# Tuning a minibinder against a DUF2190 family protein

The target was a DUF2190 family protein.

Target sequence: MAKSTFSGPVVSNNGFIQAGSNNIVEITADTTLTFNDHAGRIIEVNDADGVITLPSIKSGELGAKYTFFIGTAITGKIKTDGTDKYVGSIMVGVDDGSKKAFVPGATNDVIDMNDGTKGGKVGSFIEITALATAEYMVQGLLIGSGSVATPFADS

Starting binder sequence: DEEALKEALIDRVLHYVMMKILYGTLPDRDVYRFAGYRAEIYKGEKEGEYFLYVYDKNGNEVLAARALIRVDSPNEATATVEFLN

This is the structural model for those sequences.
């Protein structure tokens, strides 16, 4: 698989065109992500009970971003392999006008959605960035229902 | 439409604000830039009160809101919003 590498910043006055099929990866079953196949892409999650596992963070892969759009309501997980922990925050929204935000606890390495109080309804969106050694930064807006609760958990 | 835009903008700004409150890093006045917009965030006089103003790339105010934010636990916050515009 060929790739192009640039030793410095790339400047474009007119922007870039990226083909959608190369920028969007669909998941329909339990999947372990890799830097080469998933970093920098939009991951459309169409697995109602899926478990998605992030790769362990490697020093050459800092700044890698994994972007998830929930296309099928999910009772499932986005987790690390246990070596990396989450920092950041997720907001879970319902249509009653209140907004709740959650930050992970110190050991949390799972985002556990339930198509309800912990989010995971169609349209839920999560960005996860390899921020530092052993740290995935999470920013997300999940669509949920009922009395919302934190989706963050331990494996 | 304009109402959908305001809802999207307020959600983005609230998420930022509540995250910084939970991490203890929100100053009394802050600026948050996202997607070509600029949000100005001001702590109000009342406990948990914040004023949020969002400007587009041309400097036009596209959102003004008052938020009441309650910290429910070290890891959770709740906000309610009143649009001012």

Every structure and binding outcome here is a computer prediction, not a measurement.

## Round 1: A35->G, N75->R and V81->Y

When the binder took on A35->G, N75->R and V81->Y, its predicted engagement with the target improved. In a binder loop, R75 kept the backbone pairing with target V103, gave up another hydrogen bond to it, and reached target G105. On strand 5, Y81 lay against target K99, where valine had made no lasting contact. Loop position 35 stayed out of the interface.

Elsewhere, binder M18 gained contact with target M91, while binder E7 lost its salt bridge to target K99. The added packing probably helped, though no single mutation could take the credit. This design became the parent.

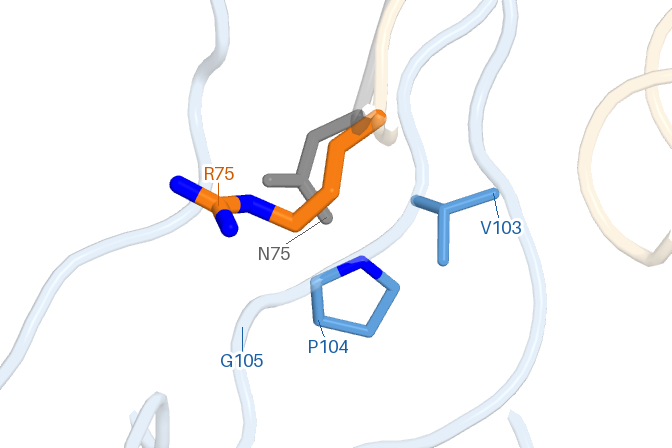
N75->R, with the old side chain in gray, the new one in orange, and target V103, P104 and G105 in blue. These views use one predicted model apiece and draw its polar contacts as dashes; the description keeps to bonds found in a majority of the models.

## Round 2: A77->G and A79->E

The pair A77->G and A79->E sent predicted affinity sharply down. Both alanines sat on strand 5, hydrogen bonding backbone to backbone with target A101 and K99, respectively. The variant had no reliable bound structure. Glycine favors flexibility over a firm strand, and glutamate adds bulk and charge, so either might have unsettled the pairing. The parent stayed.

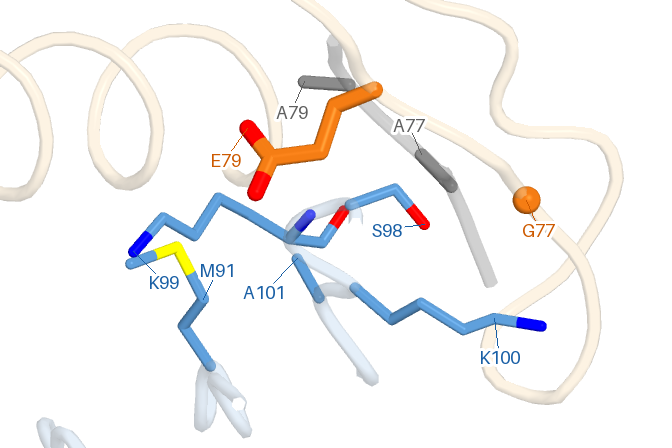
A77->G and A79->E, laid onto the parent's pose beside target M91, S98, K99, K100 and A101.

## Round 3: E76->D and A77->L

Here was the deal with E76->D and A77->L: the variant was predicted to bind far worse. In the parent's strand 5, E76 formed a salt bridge with target K100 and rested against target F102. The variant could not be placed with confidence. Aspartate keeps the charge but may have lacked the reach, while leucine may have crowded the pairing with target A101. Neither was kept.

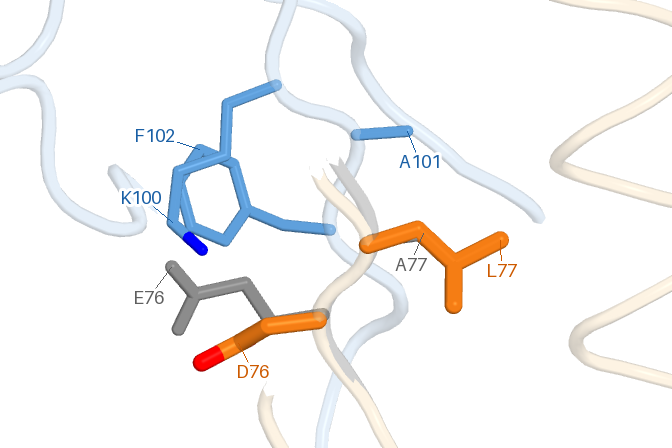
E76->D and A77->L near target K100, A101 and F102.

## Round 4: H15->Q and A79->V

With H15->Q and A79->V installed, the design was modelled as a roughly equivalent binder. On helix 1, H15 had hydrogen bonded to target S89 and touched target I90, M91 and G140. Glutamine kept the M91 contact and bonded to the G140 backbone instead. Binder V79 preserved the strand pairing and added packing against target K99, though binder M18 lost some of its own. Gains and losses may have cancelled, and the parent was retained.

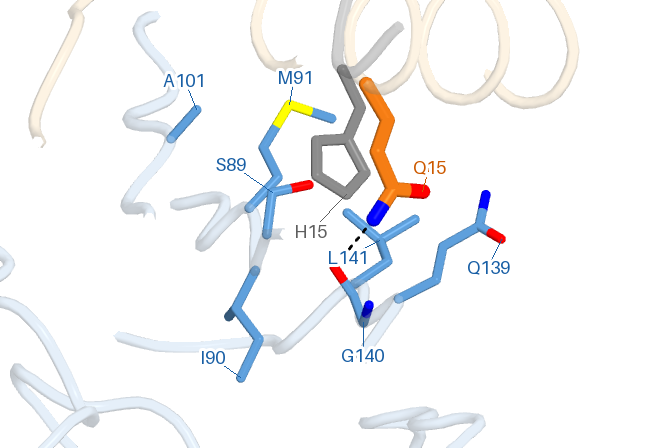
H15->Q among target residues including S89, I90, M91 and G140.

## Round 5: H15->L and A77->D

A design carrying H15->L and A77->D came out far behind the parent in predicted binding. No dependable complex emerged. Leucine cannot supply the histidine's hydrogen bond to target S89, but that bond had seemed dispensable in round 4. Suspicion therefore leaned toward binder D77, a charged, poor strand former placed opposite target A101. Both mutations were dropped.

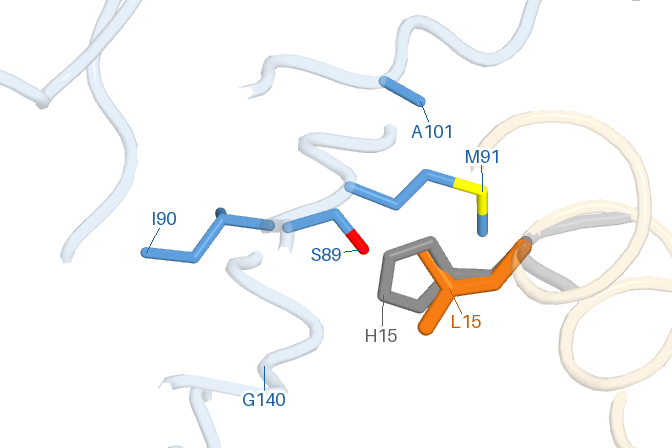
H15->L, overlaid on the parent's pose with target S89, I90, M91, A101 and G140.

## Round 6: L14->H and M19->L

Taking on L14->H and M19->L badly impaired the binder's computed engagement. In the parent's helix 1, L14 only grazed target K99, and M19 leaned on target S89. Such modest contacts did not explain why the variant had no convincing bound position. A polar histidine might have disturbed the helix's packing within the binder. The parent was unchanged.

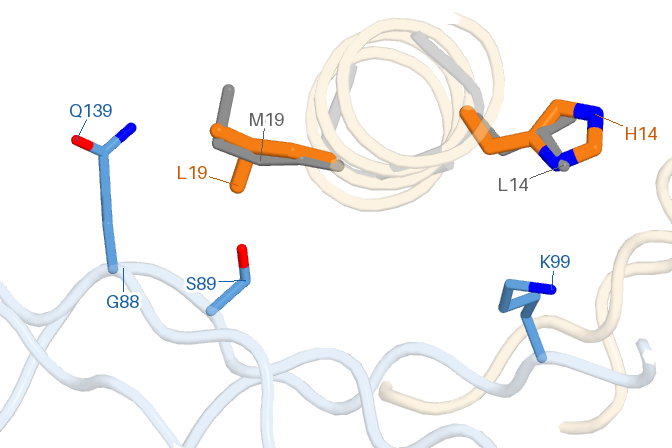
L14->H and M19->L with target G88, S89, K99 and Q139.

## Round 7: D11->N and H15->A

For D11->N with H15->A, the affinity forecast was essentially flat. On helix 1, N11 replaced the salt bridge to target K99 with a hydrogen bond and still touched target M91. Binder A15 kept only the M91 contact from the histidine's broad footprint. Apparently neither the charge nor the ring was essential, at least in this combination. With nothing gained, the parent stayed.

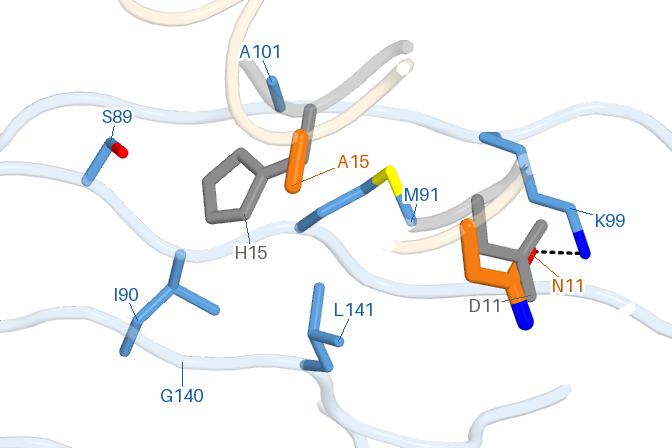
D11->N and H15->A facing target residues including S89, M91, K99 and G140.

## Round 8: M19->S, R75->M and A79->E

The story with M19->S, R75->M and A79->E was much weaker predicted binding. The short S19 on helix 1 hardly reached target S89, and loop residue M75 held on to target V103 but lost G105. Binder E79 kept its backbone pairing and lay against target K99, yet formed no salt bridge despite the opposite charges. Binder D11, M18 and T80 also shed contacts, so thinner packing overall may have been the cost. The variant was set aside.

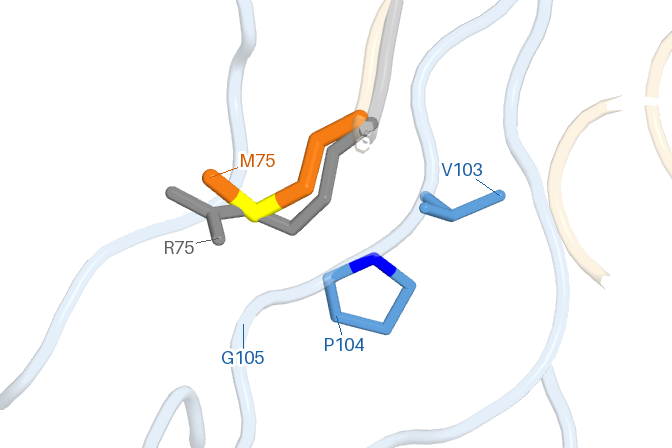
R75->M alongside target V103, P104 and G105.

## Round 9: Y23->L and A77->I

With Y23->L and A77->I in place, the design was predicted to be an inferior binder. Y23 on helix 1 had covered target G88 and V103 and hydrogen bonded to the G88 backbone. Leucine did none of this. Binder I77 maintained the strand pairing and pressed on target A101, so a larger residue could fit there, although binder H15 lost its packing on target S89 and I90. The missing tyrosine was a plausible cause, but it was not isolated. Neither mutation went forward.

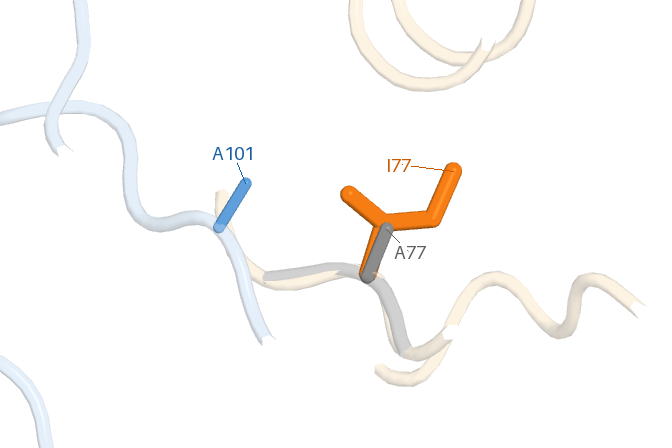
A77->I opposite target A101.

## Round 10: H15->Q and M18->I

The combination of H15->Q and M18->I trailed the parent by a wide margin in modelled binding. Binder Q15 made the same contacts as in round 4, where it was tolerated alongside A79->V, which pointed toward its helix 1 neighbor. M18 had spanned target M91, K99 and A101, whereas isoleucine reached only A101. A long, flexible side chain probably suits this stretch of sheet better than a short, branched one. The parent stood.

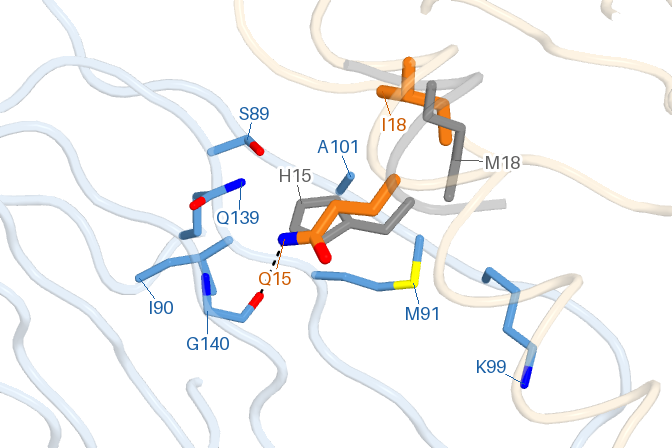
H15->Q and M18->I over target residues including M91, K99, A101 and G140.

## Round 11: M18->E and Y23->R

Once the binder carried M18->E and Y23->R, its expected engagement fell steeply. There was no trustworthy complex to inspect. Both mutations put charges on helix 1 where the parent had covered largely nonpolar surface, including target M91, A101 and V103. Burying a charge without a partner is costly, which could account for the result. Both were discarded.

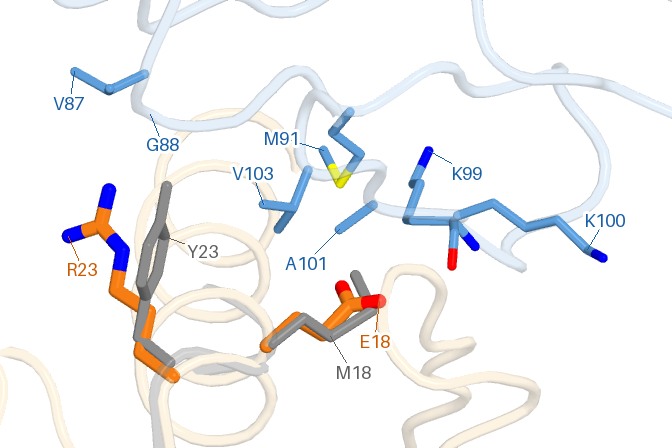
M18->E and Y23->R with target residues including G88, M91, A101 and V103.

## Round 12: D11->Y, A77->I and A79->Y

The trio D11->Y, A77->I and A79->Y registered a large drop in predicted affinity. Its binding mode was unresolved. Tyrosine at binder position 11 removed the charge that had paired with target K99, while strand 5 took on bulk opposite target K99 and A101. Since I77 had still allowed a complex in round 9, the tyrosines or the combined crowding seemed likelier causes. The parent carried on.

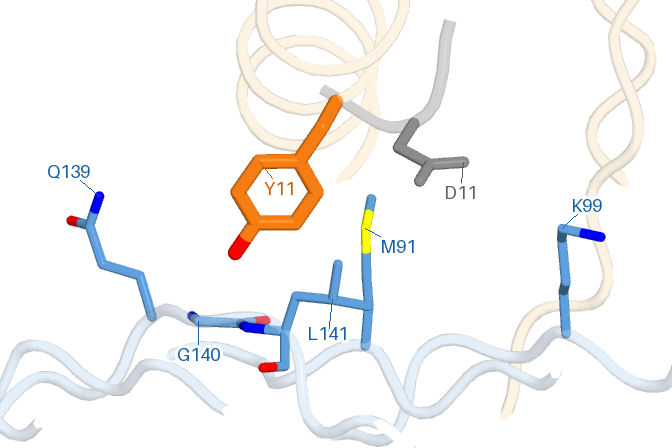
D11->Y near target M91, K99, Q139, G140 and L141.

## Round 13: D72->V, A79->L and Y81->F

The upshot of D72->V, A79->L and Y81->F was a design expected to bind much worse. On strand 4, valine erased D72's salt bridge to target K100. On strand 5, L79 kept the backbone pairing and touched target K99, but F81 only brushed target G97 and K99, where tyrosine had sat against the lysine. A looser hold on these target lysines may explain the loss. None of the mutations was kept.

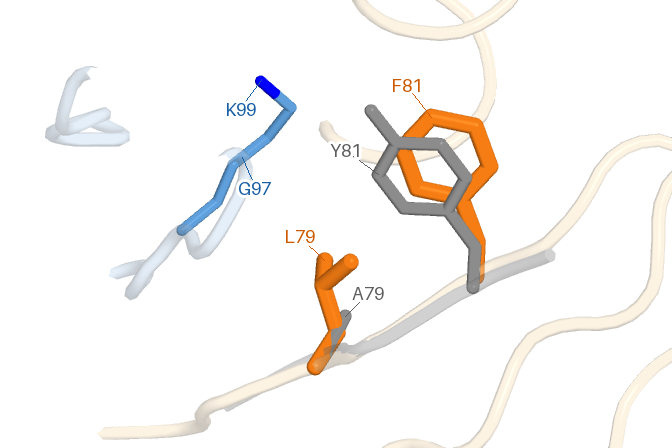
A79->L and Y81->F beside target G97 and K99.

## Round 14: Y23->A, E76->A and A77->D

Fitted with Y23->A, E76->A and A77->D, the design was computed to be a far poorer binder. It had no credible placement on the target. The alanines removed the helix 1 ring that met target G88 and V103, along with the strand 5 charge that met target K100. Aspartate again brought a poor strand former to binder position 77. Any of these could have mattered, and the parent remained.

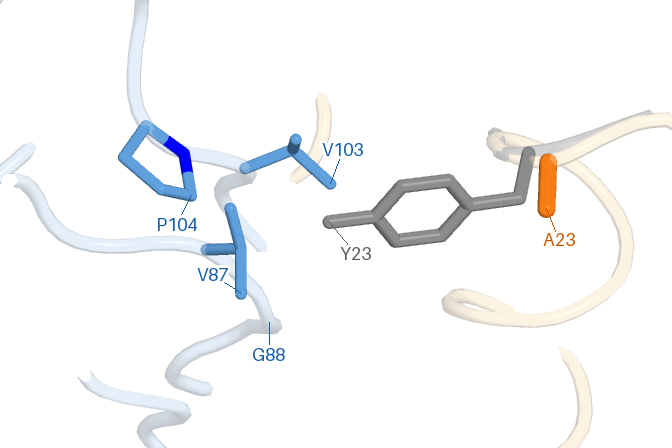
Y23->A, superimposed on the parent's pose by target V87, G88, V103 and P104.

## Round 15: D11->P, Y23->F and T78->S

The variant with D11->P, Y23->F and T78->S finished behind the parent in predicted binding. On helix 1, P11 lost the salt bridge to target K99 and only skimmed the surface. Binder F23, lacking the hydroxyl that bonded to target G88, lost its packing too, suggesting that this bond held the ring in place. On strand 5, S78 touched target K100 as threonine had. The helix mutations looked the likelier causes, and nothing was carried forward.

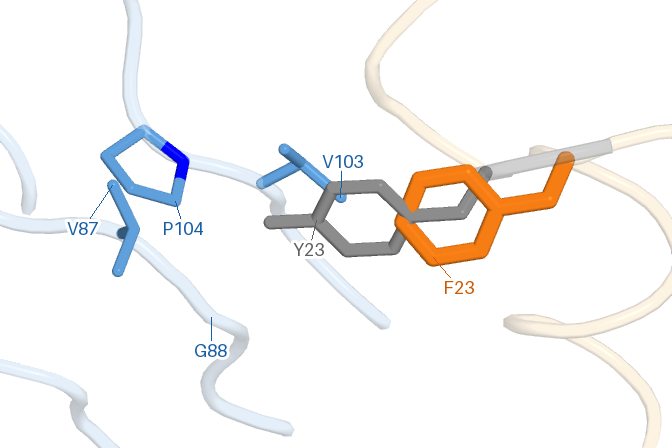
Y23->F next to target V87, G88, V103 and P104.

## Round 16: I10->L and M19->R

Giving the binder I10->L and M19->R enhanced its predicted engagement. Both sat on helix 1, where position 10 had no lasting target contact before or after. R19 preserved methionine's packing against target S89 and added a hydrogen bond to target Q139, while binder T80 let go of target S98. Arginine's long stem and polar tip plausibly suited this polar patch, though L10 might have helped within the binder. This became the new parent.

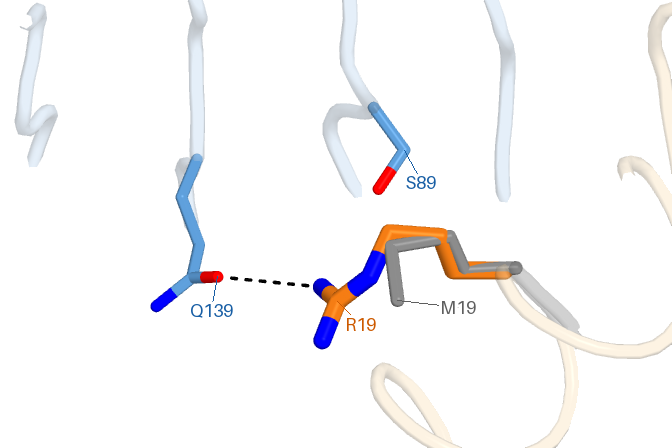
M19->R with target S89 and Q139.

## Round 17: D11->H and A79->S

For D11->H and A79->S, the affinity forecast pointed far downward. No well-defined complex was found. Histidine removed helix 1's salt bridge to target K99, but so had the tolerated asparagine in round 7, making charge loss alone an unlikely explanation. The ring's bulk, or a polar serine on the pairing strand, may have been responsible. The round 16 parent stayed.

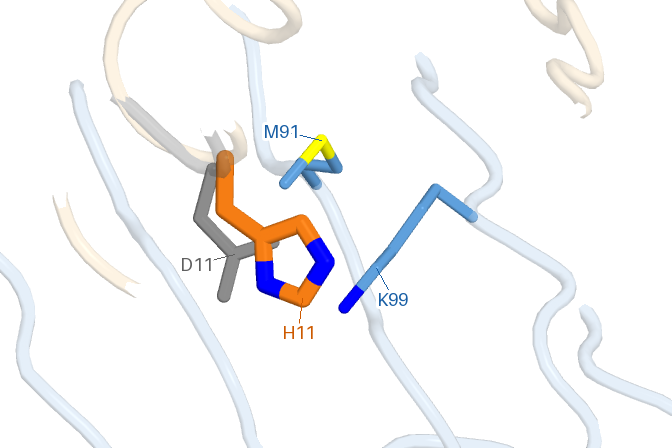
D11->H, placed onto the parent's pose near target M91 and K99.

## Round 18: E7->F and R12->P

With E7->F and R12->P installed, the design was predicted to be a superior binder. Neither helix 1 position had held a steady target contact in the parent. Now F7 lay across target D95, D96 and K99, and P12 rested against target L141. Binder L14 also settled onto target K99, while binder M18 shifted from target K99 to K100.

Proline usually strains a helix, and binder D11 ended up close to the like-charged target D95. The wider packing, perhaps helped by removing a glutamate near an acidic target loop, apparently outweighed these drawbacks. Both mutations were kept, with their separate shares unknown.

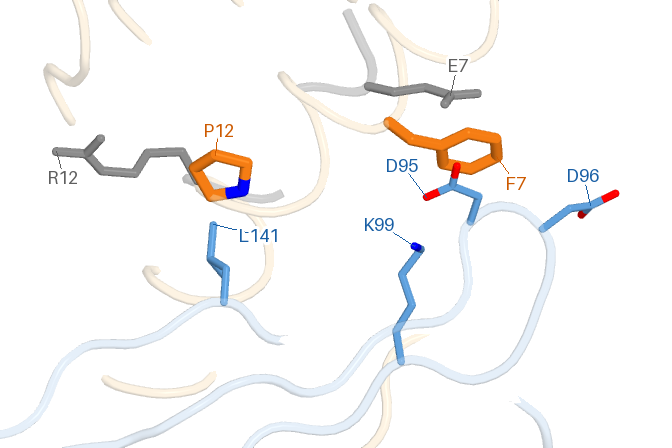
E7->F and R12->P with target D95, D96, K99 and L141.

## The final design

The round 18 design was the best overall, with a confidently modelled interface and far better predicted binding than the start. It carried E7->F, I10->L, R12->P, M19->R, A35->G, N75->R and V81->Y.

Final binder sequence: DEEALKFALLDPVLHYVMRKILYGTLPDRDVYRFGGYRAEIYKGEKEGEYFLYVYDKNGNEVLAARALIRVDSPREATATYEFLN

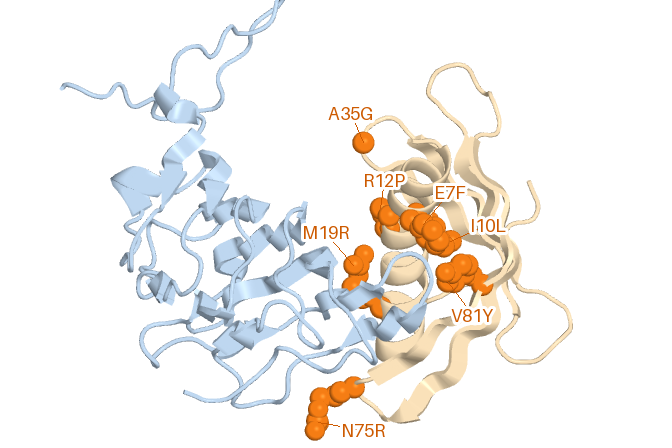
The whole final complex, with the target in pale blue, the binder in pale orange, and side chains that differ from the start as orange spheres.

## What this target wants from a binder

The predictions favored a strand paired along the target's sheet, with binder positions 75, 77 and 79 bonding to the backbones of target V103, A101 and K99. Alanine was the safest choice at 77 and 79, although valine at 79 was tolerated in one combination. Around that pairing, the best design used acidic D72 and E76 for target K100, a long R75 reaching target G105, and Y81, which lay on target K99 and hydrogen bonded to target D95 and D96.

On helix 1, the predictions favored a flexible, nonpolar methionine at 18 and a tyrosine at 23, whose hydroxyl could reach target G88. Gains came with an aromatic at 7, proline at 12 and arginine at 19. Position 11 accepted aspartate or asparagine as a partner for target K99, and position 15 tolerated glutamine or alanine despite histidine's extensive contacts.

Because mutations always came in groups, the warnings are inferences. The predictions argued against replacing binder A77, putting glutamate, serine or bulky residues at 79, shortening M18 or making it charged, giving up Y23, and stripping the acids that met target K100.